Biochemist: The target is a thioredoxin domain-containing protein from Pseudomonadota, with the sequence MTVPSWVGKVEELDATAFNRLARSSNVPILLYIGAPWCPPCTTMGPAVEKAAEDFGGHVRVVKVNAATDSQLLNSLKVAAVPMIVLYGEYGRELGRYLGNLSAREISRWVRTKFSQEQQEAYALVS

The starting minibinder is DNKGNYVAFFFKTKKKRDKFKKLVRKRLKKADIPEMKDVVIPNGYALMVKDTKDLKKLMKIYKEV

Co-folded model of the target and the binder:
Amino acid sequence: MTVPSWVGKVEELDATAFNRLARSSNVPILLYIGAPWCPPCTTMGPAVEKAAEDFGGHVRVVKVNAATDSQLLNSLKVAAVPMIVLYGEYGRELGRYLGNLSAREISRWVRTKFSQEQQEAYALVS
Amino acid sequence: DNKGNYVAFFFKTKKKRDKFKKLVRKRLKKADIPEMKDVVIPNGYALMVKDTKDLKKLMKIYKEV
Repeated sequence: MTVPSWVGKVEELDATAFNRLARSSNVPILLYIGAPWCPPCTTMGPAVEKAAEDFGGHVRVVKVNAATDSQLLNSLKVAAVPMIVLYGEYGRELGRYLGNLSAREISRWVRTKFSQEQQEAYALVS
Repeated sequence: DNKGNYVAFFFKTKKKRDKFKKLVRKRLKKADIPEMKDVVIPNGYALMVKDTKDLKKLMKIYKEV
């Protein structure tokens, strides 16, 4: 059985690649936006990685570096970092959260953006 | 025990960053005003905001500047 390379991992993309992915994706996407000069982002990054492992193939996780991609800040109207943004199918934004979260808190926040039926289908309950 | 948010805001101009800081100090209770530190970045102006407990209010102020 072939598992897509993104499953359980955080892929780093630029803004252009992310926008293409979001428009074509049939799975939800969690976008993490951080910057290397941003001290709270150094703790948020590992939390996002752990959440990605927990999501498996149910939520695709992508990060973008705000320090090198000012296009992203403008196109997504990003006011501050660290930030996570959840996209449903085909680029529909379901919500965004500004600030630090633990991996468990990230998973809980993601669950709040889906109906109970979706949570069961995605194995996001618990 | 004191678990505030720690975030960095982005501004296109120094004037907007300075206005944001002024409004934060004007509108929040003295005890709730977070530590704010200017940050040098290549393509704009950033502000580190430590231990803010009312990030929603800061975002509202941000949209006004």

How does it sit on the target?

Structural biologist: Its first strand pairs with a target loop, Ala8 and Phe10 making backbone hydrogen bonds to target Val81 and Ala79. Binder Ile41 rests against target Trp37, and the binder's second helix covers target Ala79 and Leu98. All structures and outcomes here are computed predictions, untested by experiment.

Biochemist: Take a candidate with Phe9→His and Leu55→Tyr. Which word fits its predicted binding: stronger or weaker?

Structural biologist: Much weaker, the prediction says, so the starting design remains the incumbent. Phe9, on the first strand, contacts target Ala79 and Ala80, while Leu55, on the second helix, meets target Leu98. The candidate cannot be placed reliably; perhaps these nonpolar surfaces disfavor more polar partners.

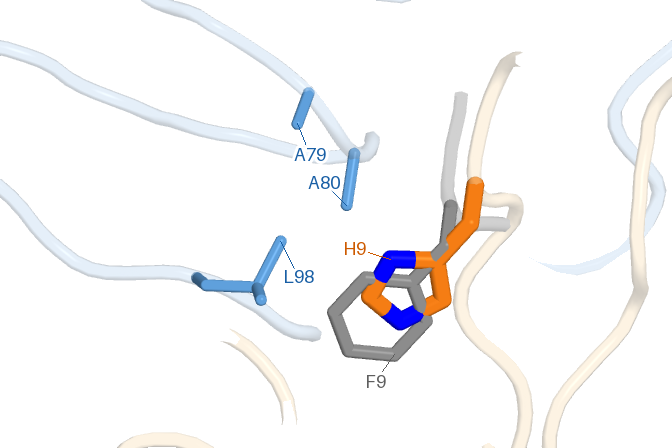
Phe9→His beside target Ala79, Ala80 and Leu98, with the old side chain gray, the new one orange and target residues blue. Dashes in these pictures mark polar contacts in a single prediction; some don't hold up in repeat predictions, and the text doesn't count them.

Biochemist: Is weaker binding expected with Phe9→Arg and Phe10→Ser?

Structural biologist: Yes, weaker binding is predicted. Phe10 nestles among target Trp37, Ala66, Leu73, Ala80 and Val81. No dependable arrangement emerges for the candidate, but replacing both rings with polar groups plausibly sacrifices hydrophobic burial.

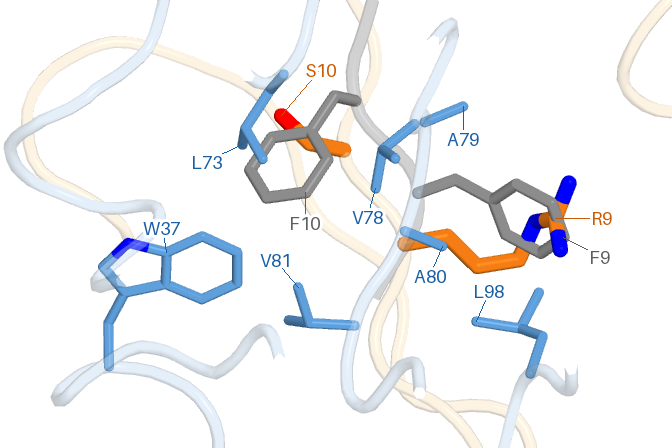
Phe10→Ser and Phe9→Arg near target Trp37, Leu73, Ala80 and Leu98.

Biochemist: Assume Ile41→Asp and Asp51→Glu are introduced. Is binding predicted to drop?

Structural biologist: No, it's predicted to rise, and this becomes the incumbent. In a binder loop, Asp51 has no stable contact, whereas the longer Glu51 hydrogen-bonds with target Asn100, including its backbone. On the second strand, Asp41 only grazes target Trp37. Binder Tyr6 leaves target Pro39 and Pro40, its backbone now bonding to target Cys41 and Asn100. Glutamate's reach may explain the gain, though neither substitution is isolated.

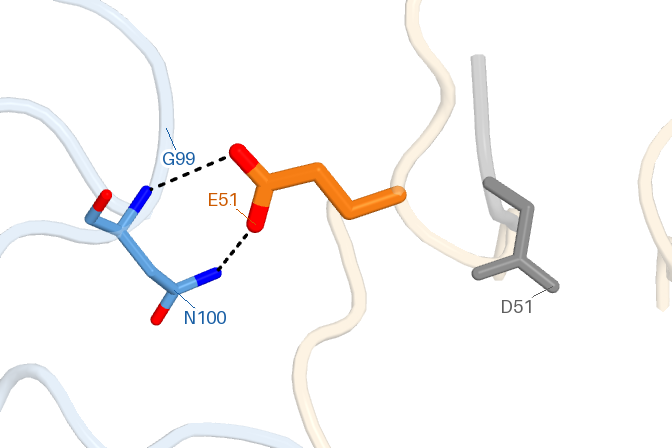
Asp51→Glu beside target Gly99 and Asn100.

Biochemist: Help me understand how Met48→Trp and Glu51→Tyr affect recognition.

Structural biologist: Predicted recognition suffers. On the third strand, Met48 lies against target Trp37 and Cys41; tryptophan meets target Cys38 instead. Tyr51 merely brushes target Gly99 and Asn100, losing glutamate's hydrogen bonds, and binder Tyr6 loses its bonds too. Those losses may account for the decline.

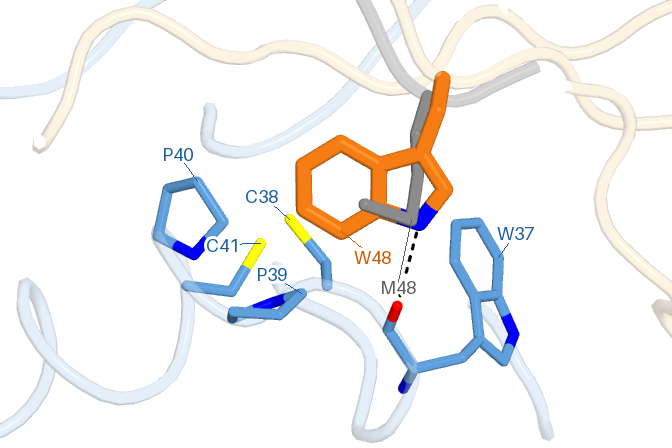
Met48→Trp near target Trp37 through Cys41.

Biochemist: Is modelled binding stronger or weaker with Asn5→Met and Tyr6→Leu?

Structural biologist: Far weaker, as modelled. Loop residue Asn5 hydrogen-bonds to target Thr43, while methionine finds no lasting partner. Leu6, on the first strand, touches target Pro40 but lacks Tyr6's backbone bonds, and binder Glu51 lets go of target Asn100. The polar network seems to unravel.

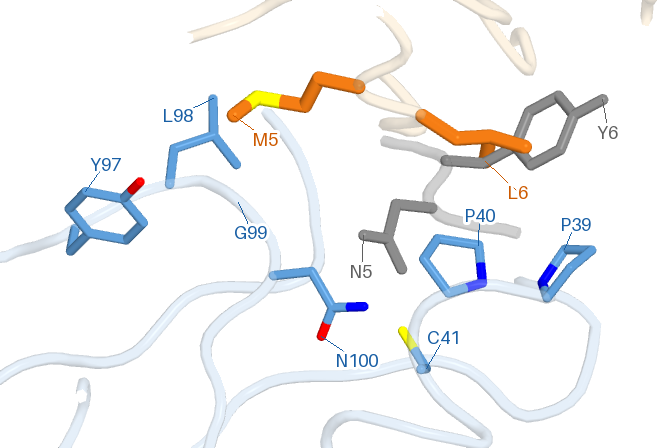
Tyr6→Leu and Asn5→Met near target Pro40, Cys41 and Asn100.

Biochemist: Would you expect Asn2→Glu, Phe9→Met and Phe10→Val to bind less well than the incumbent?

Structural biologist: Yes, weaker binding is expected. Loop position 2 loses target Cys38, though Met9 still meets target Ala80. Val10 keeps the backbone pairing but touches target Trp37 instead of Ala66, Ala80 and Val81, possibly underfilling that site. The binder shifts, and its Tyr6 bonds disappear.

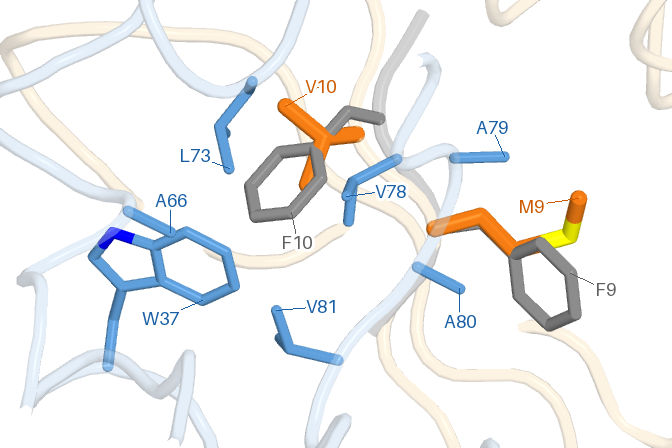
Phe10→Val and Phe9→Met near target Trp37, Ala66, Ala80 and Val81.

Biochemist: Suppose Asn5→His, Asn43→Pro and Met48→Val go in. Does predicted binding fall?

Structural biologist: Yes, it's predicted to fall. The binder's loop asparagines, Asn5 and Asn43, hydrogen-bond to target Thr43 and Ala67 respectively; their replacements do not, which may be the cost. Val48 meets target Pro39 instead of Trp37 and Cys41. The binder moves, and its Tyr6 trades backbone bonds for contact with target Pro39 and Pro40.

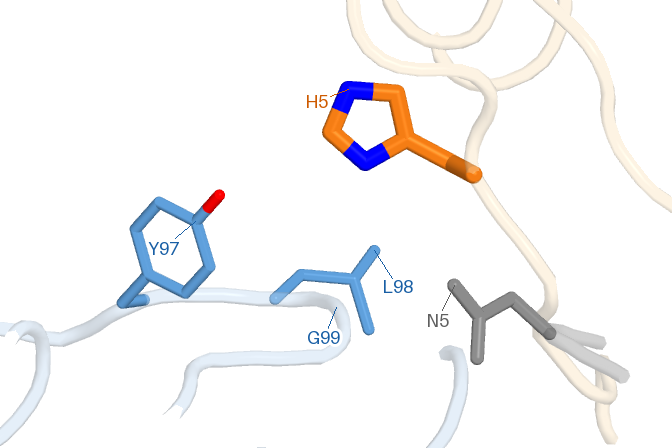
Asn5→His near target Tyr97, Leu98 and Gly99, with the old binder overlaid on the new pose.

Biochemist: I wonder what Lys3→Val, Phe10→Tyr and Met59→Tyr do to recognition.

Structural biologist: It suffers greatly in the prediction. In the incumbent, loop residue Lys3 skims target Pro40, Phe10 occupies its nonpolar site, and Met59 on the second helix contacts target Leu98. The tyrosines may be hard to accommodate, but without a trustworthy placement that remains a guess.

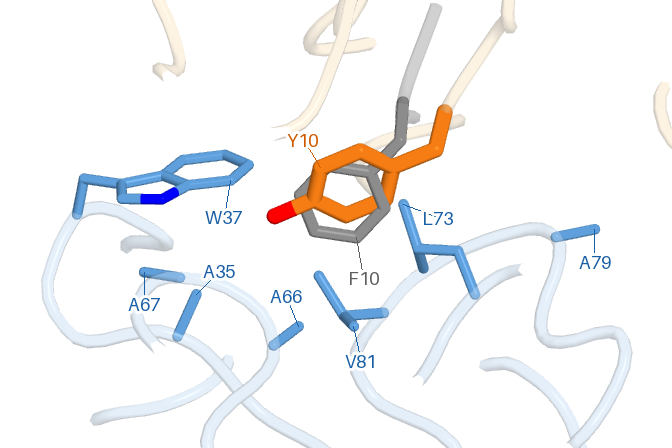
Phe10→Tyr among target Trp37, Ala66, Leu73 and Val81.

Biochemist: Pick the word for predicted binding with Ala8→Trp, Asp41→Ile and Tyr62→Thr: stronger or weaker?

Structural biologist: Stronger, by prediction, and all three carry forward. Ala8 packs only against target Trp37; Trp8 spreads across target Trp37, Cys38, Pro39 and Pro40, keeping its backbone bond. The restored Ile41 leans on target Trp37, and Thr62, on the second helix, retains target Ala79. The binder shifts, its Phe9 gaining target Leu98 and its Tyr6 losing target Cys41. The broad indole ring plausibly helps, though its share cannot be separated.

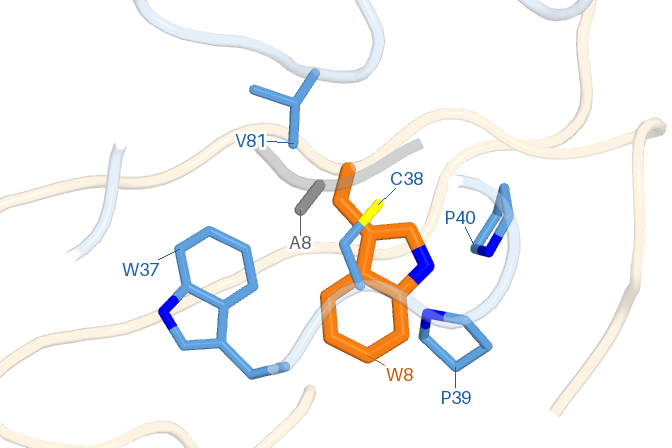
Ala8→Trp beside target Trp37 through Pro40 and Val81.

Biochemist: Is poorer binding expected from Lys3→Ile and Val39→Arg?

Structural biologist: No, better binding is expected, making this the incumbent. Lys3 has no consistent partner here, whereas Ile3 sits against target Pro39 and Pro40, whose nonpolar rings should suit it. Binder position 39, on the second strand, makes no lasting contact either way, and binder Pro42 gains target Trp37. The contacts point toward isoleucine without excluding a role for arginine.

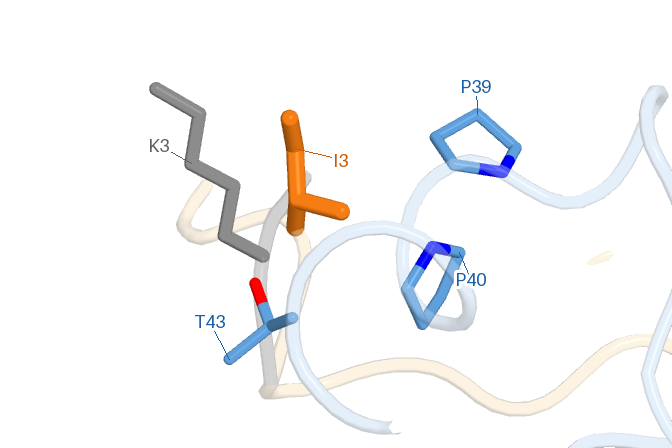
Lys3→Ile near target Pro39, Pro40 and Thr43.

Biochemist: Assume Ile3→Val and Phe10→Ile. Is binding predicted to drop?

Structural biologist: Yes, a drop is predicted. Val3 keeps target Pro39 but loses Pro40. The incumbent's Phe10 contacts target Trp37, Ala66, Leu73 and Val78 through Val81; isoleucine packs only against Trp37 and Val81, though the backbone bond survives. Both smaller side chains apparently cover too little.

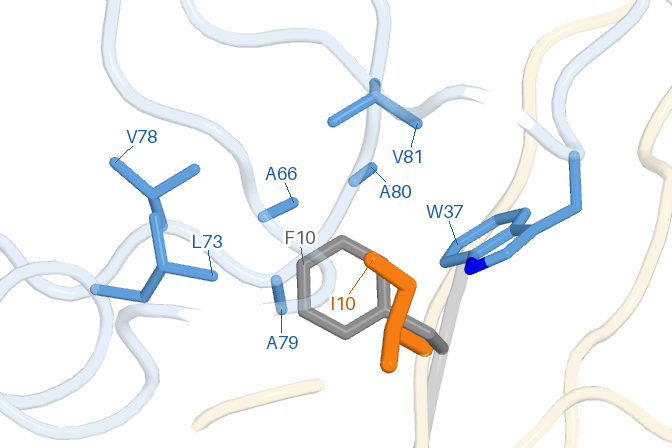
Phe10→Ile among target Trp37, Ala66, Leu73 and Val81.

Biochemist: How does recognition respond to Tyr6→Leu and Lys12→Glu?

Structural biologist: Modelled recognition worsens. Tyr6's backbone bonds to target Asn100, while Leu6 only grazes it, and binder Glu51 also loses a bond there. Loop position 12 just brushes target Asn74 with either charge. Tyrosine may help hold the nearby backbone in position.

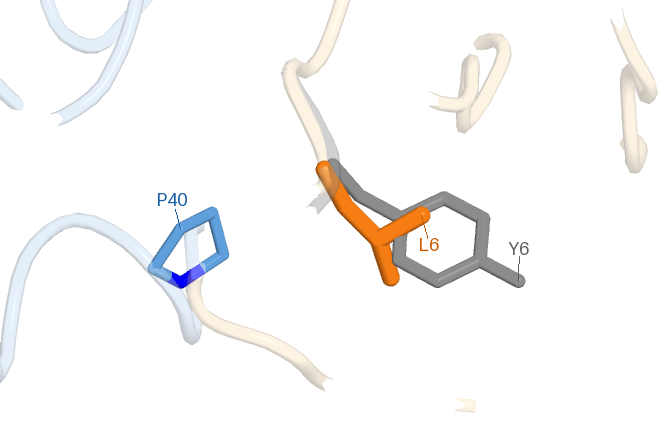
Tyr6→Leu beside target Pro40.

Biochemist: And Ile41→Val with Glu51→Asn: is predicted binding stronger or weaker?

Structural biologist: Predicted to be much weaker. Val41 preserves the contact with target Trp37, but Asn51 loses the hydrogen bonds to target Asn100, as does binder Gly4. Like aspartate, asparagine may be too short, although the smaller valine could also contribute.

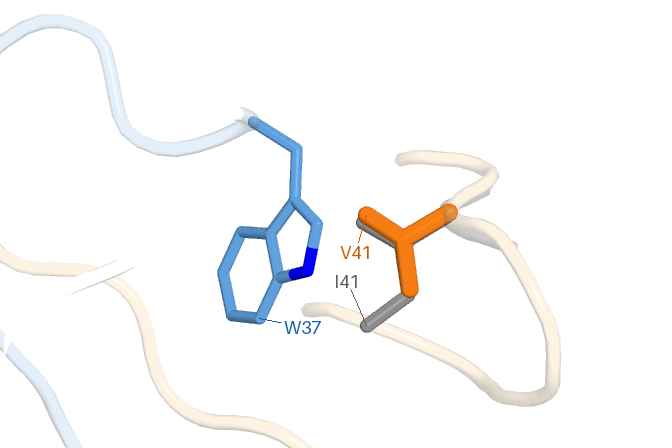
Ile41→Val beside target Trp37.

Biochemist: Should one expect Ile3→Met, Phe9→Tyr and Leu55→Phe to bind less well?

Structural biologist: Yes, that is the expectation. Tyr9 keeps phenylalanine's contacts with target Ala80 and Leu98, but Met3 hardly reaches target Pro40. Binder positions 55 and 59 both lose target Leu98, and binder Gly4 and Glu51 each lose a bond to target Asn100. Hydrophobicity alone seems insufficient without a matching shape.

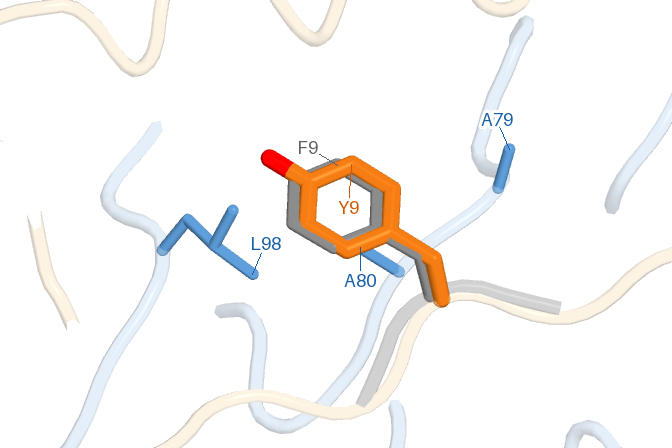
Phe9→Tyr beside target Ala79, Ala80 and Leu98.

Biochemist: If Tyr6→Glu, Phe9→Val and Leu55→Gln are introduced, does predicted binding decline?

Structural biologist: Yes, it's predicted to decline. Glu6 touches target Pro40 but lacks the backbone bond to target Asn100, and Val9 loses target Leu98. Gln55 stays against that leucine and hydrogen-bonds to its backbone, apparently too little compensation, with binder Ile3, Gly4 and Phe10 also shedding contacts.

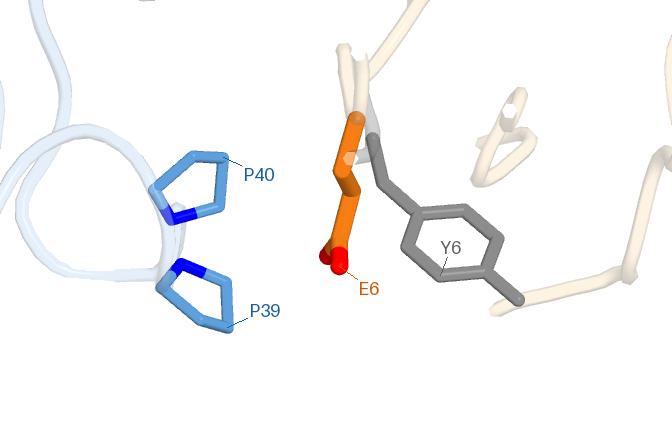
Tyr6→Glu near target Pro39 and Pro40.

Biochemist: Can you explain the effect of Trp8→Ile and Phe10→Tyr on recognition?

Structural biologist: Computed recognition suffers. Both backbone bonds persist, but Ile8 loses target Pro39, and Tyr10 packs only against target Trp37. Its hydroxyl may be unwelcome in phenylalanine's nonpolar site, though either substitution could be responsible.

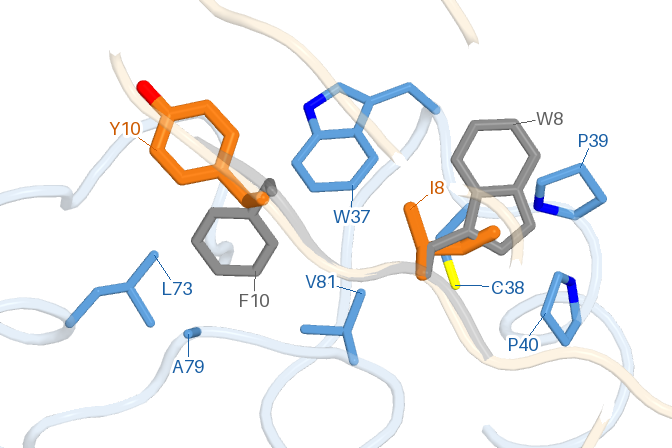
Trp8→Ile and Phe10→Tyr near target Trp37, Pro39, Leu73 and Val81.

Biochemist: Which describes computed binding with Phe10→Trp and Thr62→Ile, stronger or weaker?

Structural biologist: Far weaker, in the prediction. Trp10 retains all of phenylalanine's partners, while Ile62 loosens against target Ala79 and binder Pro42 loses target Trp37. These modest contact changes don't explain so large a decline.

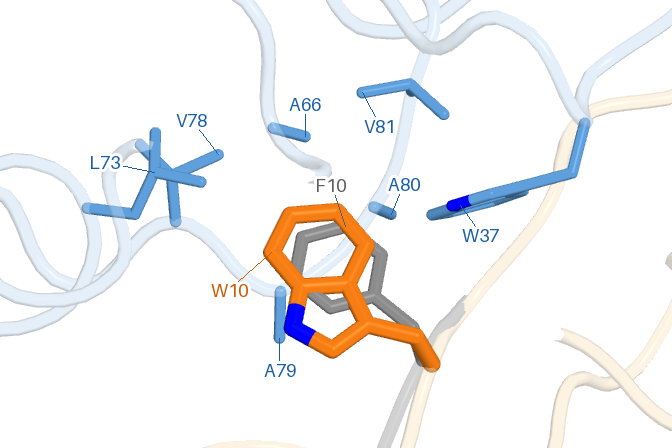
Phe10→Trp among target Trp37, Ala66, Leu73 and Val78 through Val81.

Biochemist: Is a candidate with Ile3→Tyr and Lys63→Trp expected to bind less well than the incumbent?

Structural biologist: Yes, much weaker binding is predicted. Tyr3 still covers target Pro39 and Pro40. On the second helix, Lys63 only skims target Lys77, whereas Trp63 bonds to its backbone and lies against target Lys77 through Ala79. However, binder Leu55 and Thr62 lose target Leu98 and Ala79. The bulky ring might unseat the helix, but the cause is uncertain.

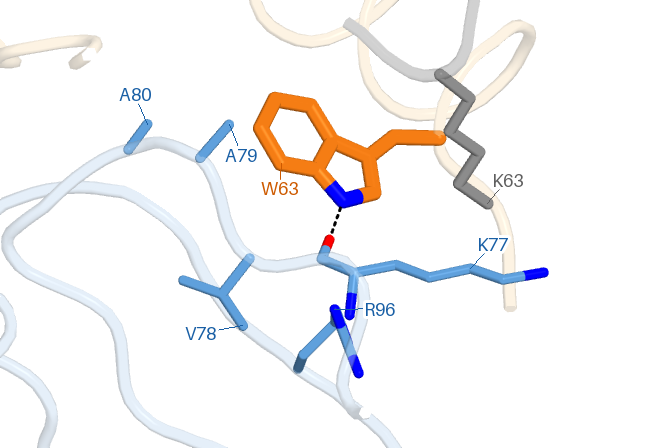
Lys63→Trp near target Lys77, Val78 and Ala79, with the old binder overlaid on the new pose.

Biochemist: Which design comes out best overall?

Structural biologist: The incumbent carrying Lys3→Ile, Ala8→Trp, Val39→Arg, Asp51→Glu and Tyr62→Thr. It has a confidently modelled interface and is predicted to bind far better than the start.

Its sequence is DNIGNYVWFFFKTKKKRDKFKKLVRKRLKKADIPEMKDRVIPNGYALMVKETKDLKKLMKITKEV

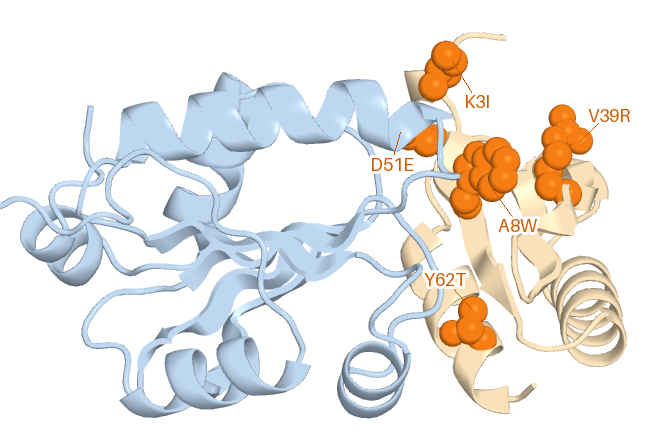
The final complex, target pale blue and binder pale orange, with side chains that differ from the start as orange spheres.

Biochemist: So what does this target want from a binder?

Structural biologist: The predictions favor a strand paired with the backbone of target Ala79 and Val81. It carries tryptophan at binder position 8, covering target Trp37 through Pro40, and phenylalanines at 9 and 10. Around it, they favor binder Ile3 against the target prolines, binder Leu55 and Met59 against target Leu98, and hydrogen bonds to target Asn100 from binder Glu51 and the backbones of Gly4 and Tyr6.

They disfavor making binder Phe10 smaller, larger or more polar, replacing Tyr6 or Glu51, and adding helix bulk at the expense of existing contacts. Because every candidate combines substitutions, each preference for an individual position remains an inference.